# Mutating a minibinder against a flatfish interleukin

An acidic protein surface poses a chemical problem: its carboxylates are well solvated, and a binder must repay the cost of displacing that water with complementary charges, hydrogen bonds or close packing. The target here, an interleukin from flatfish (Pleuronectoidei), presented such a surface across helices and loops. All structures and effects on binding described below came from computation, and none was measured.

Target sequence: MEHFIGISFWIATLFICLQAKNIPLEDSSIPLMRRYITCEDPESRFYAPTDVKAECMATALECIEIELKGTVKEECTGKMEYLEQAVEFFEIKRKEKCPAPTTPAACECERWPQESFGKFLDKVESLLQQDASAAAQ

Starting 91-residue binder: MLRELLDRERDAFLEYLKEEIPEDLYRKIKEFIEEYLERDIEKFLRDSKALKKMYRKMRDYLMEVGGLKFAEASRLMLGALKKIKKRLERQ

The two are predicted to dock like this:
């Protein structure tokens, strides 16, 4: 009788793990940031992961998170709640990937070009579409 | 008032870094801050654009002089900002 509660707990735990889904691209707040966050200083440029190989995807997502938490937050203005939402999205994305103990040298953030905020968001959106397509296969 | 706040932020930042990085790098960063901020302190107090760029300047210095990778330098900066925010909320 008491073992049924234990079995149900294990089944519920497995069900939660199997129900864990990739956070959808639509929750990234990219359109809202594009519309409501302004980075008017032309010297405000951000590392924009470009032509990202599959082995670098986890690192590229972390680079985006770091730029949003740091340079975008410090140098840009507007409705910062959408920046905070985007940061949360990328924090969840990072946790969905298993980060390696070290970053491969080919994947280091500083190897990618620095772009304006608008172009940075364009590259971020392309990367998320790439990631979503890989998960669908 | 703004000068006193900047001095407290500098001190909190240096206190954090002293515990997080090797002594040789800490001394170089301390010298950079003294040269960069203390020579032109009035410029930074009046120029919000320059103050907003401080995070990037320190990150880049950690990378170029400290030999840190972007992610390492950025994590130090974010950790320092978080510690500074907590310290100012207590005062």
């Amino acid at each position: 009788m008491e073992h049924f509660i234990g079995i149900s707990f294990w089944i519920a735990t497995l069900f939660i793990c199997l129900q864990a889904k990739n956070i959808p691209l639509e929750d990234s707040s990219i359109p809202l940031m594009r519309r409501y966050i302004t980075c008017e200083d032309p010297e405000s440029r951000f590392y924009a992961p470009t032509d990202v190989k599959a082995e670098c995807m986890a690192t590229a997502l972390e680079c985006i998170e770091i730029e949003l938490k740091g340079t975008v937050k410090e140098e840009c203005t507007g409705k910062m709640e959408y920046l905070e939402q985007a940061v949360e999205f990328f924090e969840i994305k990072r946790k969905e990937k298993c980060p390696a103990p070290t970053t491969p040298a080919a994947c280091e953030c500083e190897r990618w070009p620095q772009e304006s905020f608008g172009k940075f968001l364009d590259k971020v959106e392309s990367l998320l579409q790439q990631d979503a397509s890989a998960a669908a296969q | 008032m703004l000068r006193e706040l900047l001095d407290r932020e500098r001190d909190a930042f240096l206190e954090y870094l002293k515990e997080e990085i090797p002594e040789d790098l800490y001394r170089k960063i301390k010298e950079f801050i003294e040269e960069y901020l203390e020579r032109d302190i009035e410029k930074f107090l009046r120029d919000s654009k320059a103050l907003k760029k401080m995070y990037r300047k320190m990150r880049d210095y950690l990378m170029e002089v400290g030999g840190l990778k972007f992610a390492e330098a950025s994590r130090l900066m974010l950790g320092a900002l978080k510690k500074i925010k907590k310290r100012l909320e207590r005062q």

The binder made contact through helices 4 and 5 and the loop between them. Each variant was built on the current lead, initially this starting design, and compared with it.

## R59N and R75H

Binder R59 (helix 4) and R75 (helix 5) formed salt bridges with target E67 and E62, respectively. Replacing both brought a predicted loss. Neither new residue held a steady contact, although binder R56 switched its salt bridge from target E75 to E67. The shorter, largely uncharged side chains probably could not reach and pair with the glutamates.

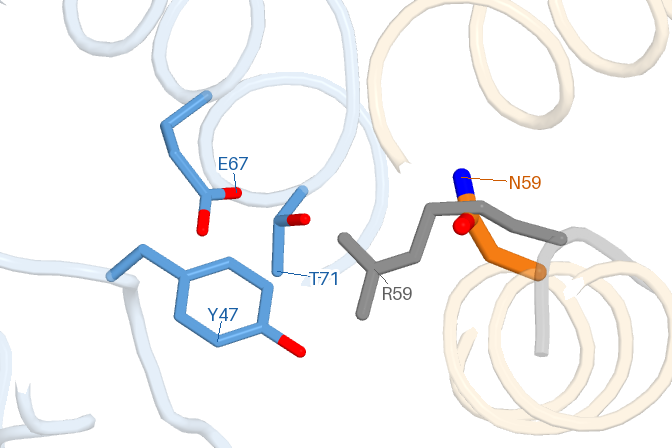
R59N near target Y47, E67 and T71, with the old side chain gray, the new one orange and target residues blue. Here and below, any dashes link polar atoms that lie close in one sampled model; some don't hold up in repeat predictions, and the text doesn't count them.

## F70V and L78V

On helix 5, binder F70 packed against target Y47, I66, E67, C109 and E110, and its backbone hydrogen-bonded to E110. Binder L78 touched target K69. The variant underperformed badly in silico. V78 kept its contact, but V70 lost I66, E67 and the hydrogen bond, suggesting that valine was too small to span the ring's site.

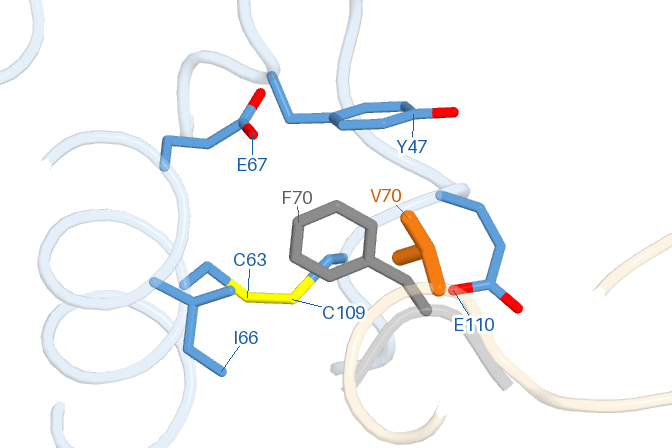
F70V with target Y47, I66, E67, C109 and E110.

## I29M and L81V

Binder I29, in helix 2, had no steady target contact, while L81, in helix 5, grazed target E74. This pair gave a predicted gain and became the current lead. M29 still made no steady contact and V81 still only grazed E74, so the contacts did not explain the gain.

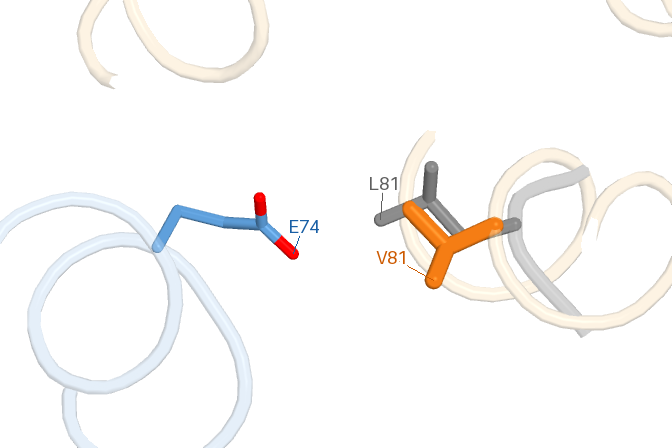
L81V beside target E74.

## L51R and L78I

Binder L51, in helix 4, made no steady target contact, and L78 rested on target K69. The variant outperformed the current lead in silico and replaced it, carrying all four mutations forward.

R51 made no steady contact either, but I78 reached target G70 as well as K69. Binder V81 now packed on target E74, R59 hydrogen-bonded to target T71, and K53 traded its salt bridge with target E75 for one with E43. Closer packing or extra positive charge may have helped, but the two mutations could not be separated.

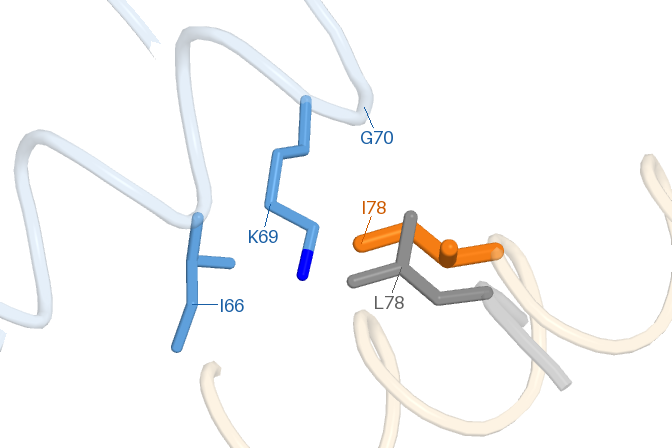
L78I with target I66, K69 and G70.

## K53N and R59Q

From helix 4, binder K53 bridged target D41 and E43, while R59 engaged target E67 and T71. A large predicted loss followed their replacement. N53 only brushed D41, and Q59 only brushed T71. Neutral amides can hydrogen-bond but cannot form salt bridges, and losing these probably accounted for the result.

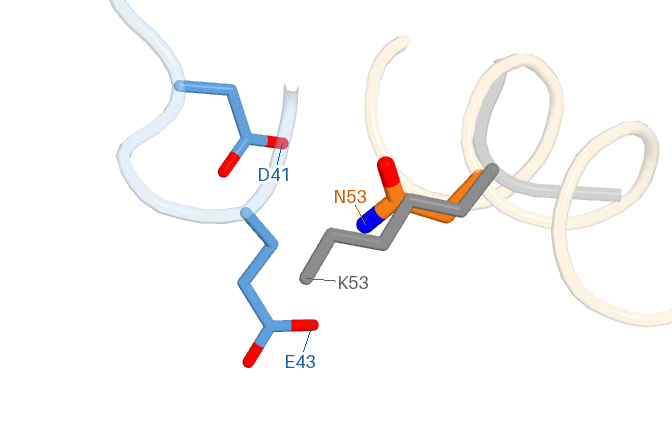
K53N with target D41 and E43.

## F70S and S74V

Binder F70 lay between the target's helix and loop residues, and S74, a turn further along helix 5, lightly touched target I66. In silico, this variant fell far behind the current lead. S70 kept Y47 and E110, including the backbone hydrogen bond, but lost I66, E67 and C109. V74 packed on I66, apparently too little to make up for the ring.

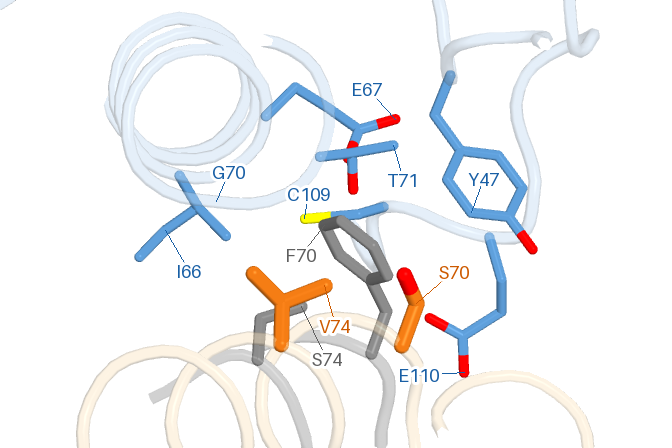
F70S and S74V with target Y47, I66, E67, C109 and E110.

## Y55K and R56K

On helix 4, binder Y55 covered target G70, T71 and E74. Its neighbour R56 bridged target E75 and hydrogen-bonded to target Q114 and the R45 backbone. The predicted loss was large. K55 exchanged the packing for a salt bridge with E74, and K56 scarcely reached E75. Lysine probably could reproduce neither tyrosine's flat face nor arginine's spread of hydrogen-bond donors.

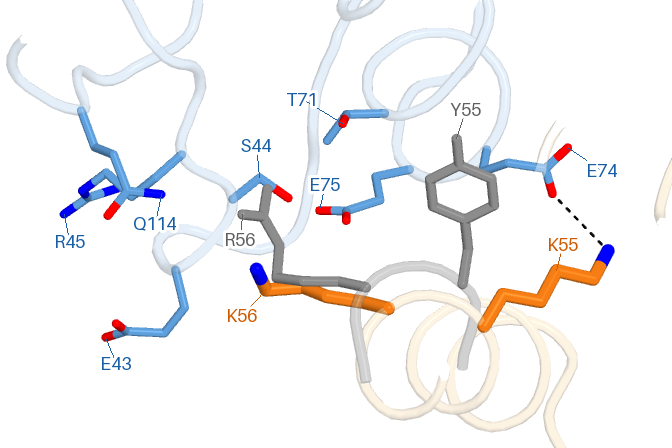
Y55K and R56K with target R45, T71, E74, E75 and Q114.

## F70R and S74W

Binder F70 was the ring against target Y47 and I66, and S74 sat at the edge of I66. The variant underperformed by a wide margin in silico. R70 bridged target E67, and W74 packed on target I66, G70, T71 and E74, but the binder shifted and its K53 lost both salt bridges. The new side chains may have made their contacts at the expense of the wider fit.

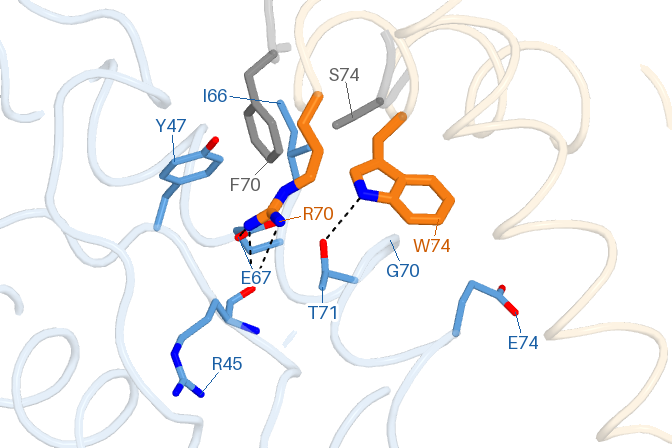
F70R and S74W with target R45, Y47, I66, E67, T71 and E74.

## R51F and V81L

Binder R51 had no steady partner on the target, and V81 packed on target E74. Changing them produced a large predicted loss. F51 made no steady contact, L81 still packed on E74, and binder K53 lost its bridge to target E43. These modest differences left the size of the loss unexplained.

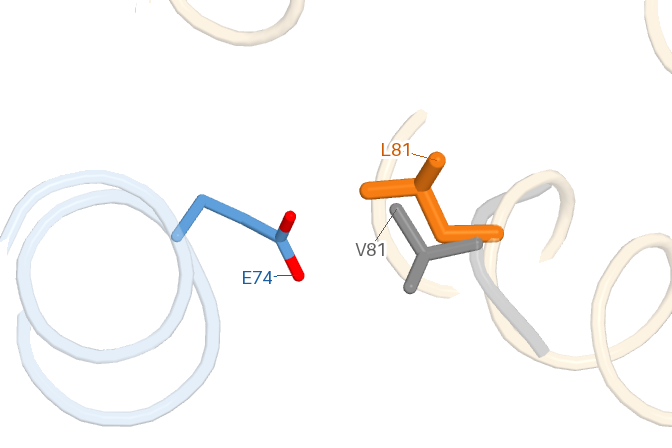
V81L beside target E74.

## K52F and R75A

Binder K52, in helix 4, skimmed target E74, E75 and T77, while R75 paired with target E62. The variant strongly underperformed in silico. Neither F52 nor A75 held a steady contact, and a new bridge from binder K85 to target E74 did not compensate. Removing two positive charges facing an acidic surface was the likely cause.

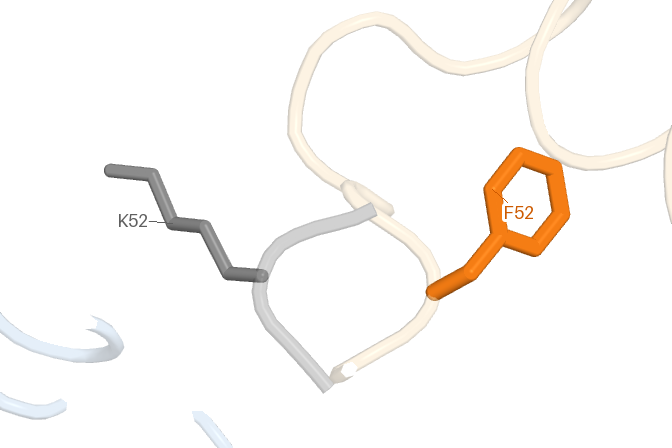
K52F, with the old binder laid onto the new pose and no target residue close enough to draw.

## R75K and I78L

Binder R75 bridged target E62, and I78 packed on target K69 and G70. The predicted result was essentially unchanged, and the current lead stayed. K75 barely reached E62, and L78 touched only K69. Preserving charge and hydrophobic bulk seemed sufficient here, which cautioned against crediting the earlier gain to I78 alone.

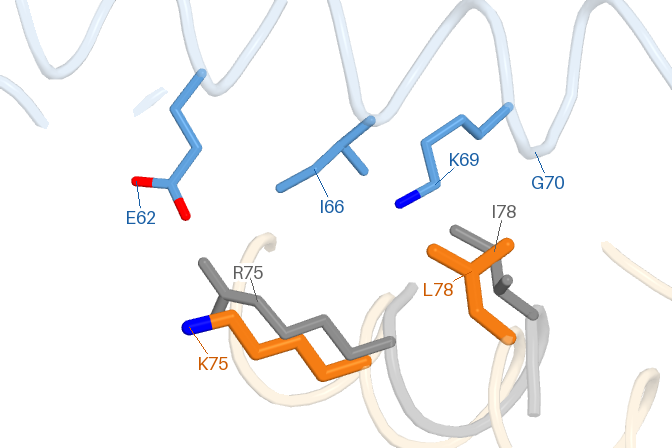
R75K and I78L with target E62, I66, K69 and G70.

## F70K and R75Y

Binder F70 packed from target I66 across to E110, and R75 supplied the charge opposite target E62. These mutations led to a large predicted loss. K70 bridged target E67 but left I66, while Y75 hydrogen-bonded to E62 and packed on I66. As with every F70 replacement, the ring's contacts were only partly retained, and a new salt bridge appeared a poor substitute.

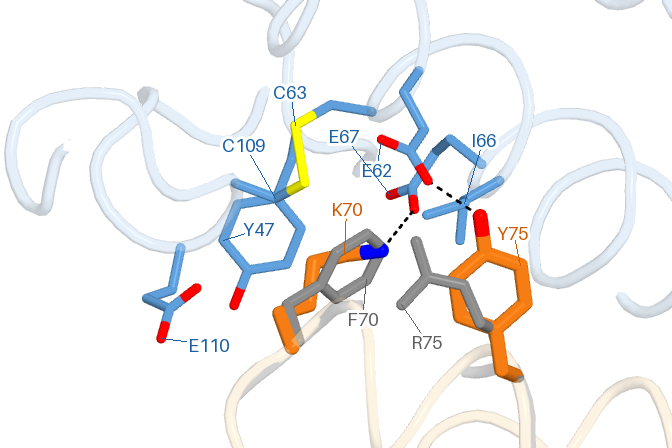
F70K and R75Y with target Y47, E62, I66, E67, C109 and E110.

## Y55R and R75K

Binder Y55 lay over target G70, T71 and E74, and R75 was paired with target E62. The variant underperformed in silico. K75 kept the E62 bridge, whereas R55 gave up the ring's packing for a bridge to E74, and binder R59 lost target E67. Since R75K had been tolerated alongside I78L, losing the tyrosine was the likelier cause.

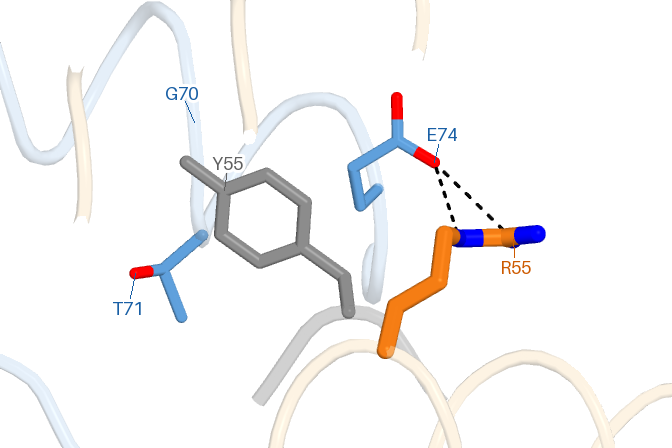
Y55R with target G70, T71 and E74.

## A12K and R87E

Neither binder A12, in helix 1, nor R87, in helix 5, touched the target steadily. The variant was level with the current lead in silico and was not carried forward. K12 and E87 also stayed clear of the target, suggesting that charge mattered less away from the interface.

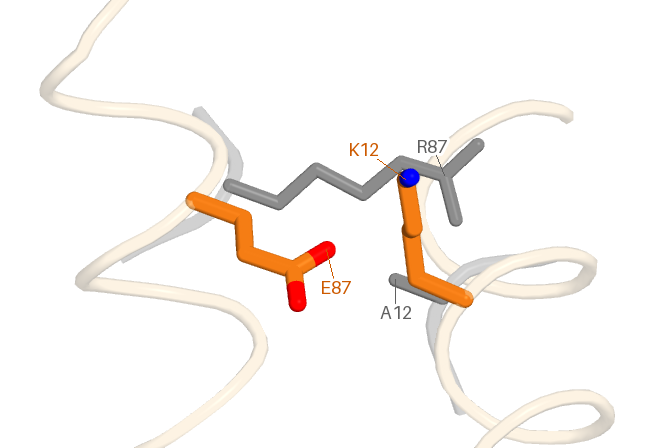
A12K and R87E, with no target residue close enough to draw.

## K53A and K69I

Binder K53 bridged target D41 and E43, and binder K69, in the loop before helix 5, bridged target E108. The outcome was a large predicted loss, and the variant could not be placed on the target with confidence. Its contacts therefore could not be read, though losing charge pairs with two separate target loops was a plausible cause.

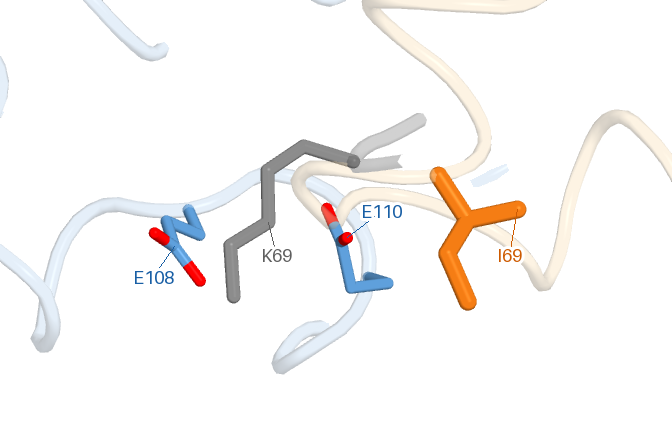
K69I with target E108 and E110, the variant laid onto the earlier design's pose.

## R59I and V81A

Binder R59 engaged target E67 and T71, and V81 packed on target E74. This variant showed a predicted loss. I59 had no steady contact, and A81 barely met E74. Binder R56 took over E67 and T71 but gave up its bridge to target E75, suggesting that one arginine could not do the work of two.

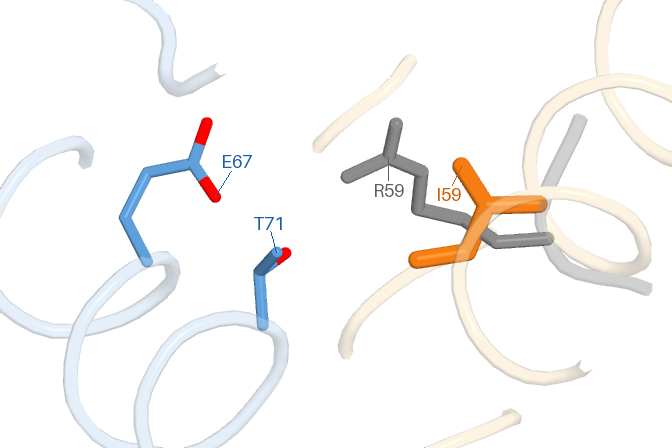
R59I with target E67 and T71.

## The final design and what the target wants

The best design carried I29M, L51R, L78I and L81V. It outperformed the starting binder in silico and had a confidently modelled interface.

Final sequence: MLRELLDRERDAFLEYLKEEIPEDLYRKMKEFIEEYLERDIEKFLRDSKARKKMYRKMRDYLMEVGGLKFAEASRLMIGAVKKIKKRLERQ

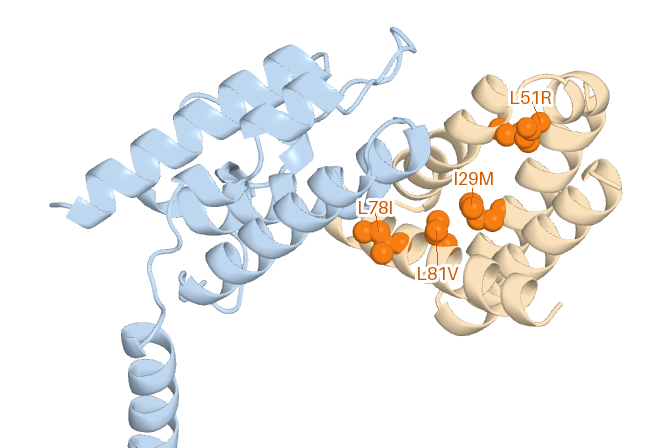
The final complex, with the target pale blue, the binder pale orange and side chains that differ from the start shown as orange spheres.

The predictions favored two aromatic anchors surrounded by long, positive side chains, although paired mutations left each position's share uncertain. Binder F70 spanned target Y47, I66, E67, C109 and E110, and binder Y55 covered target G70, T71 and E74. Around them, binder K53 met target D41 and E43, R56 met E75 and the R45 backbone, R59 met E67, and the binder's loop residue K69 met E108. Binder position 75, facing target E62, accepted arginine or lysine.

On helix 5, the predictions favored isoleucine or leucine at binder position 78 and valine at 81. They argued against shrinking F70, trading either ring for a charge, neutralizing the basic residues that face the target, or assuming that added contacts mean a better fit.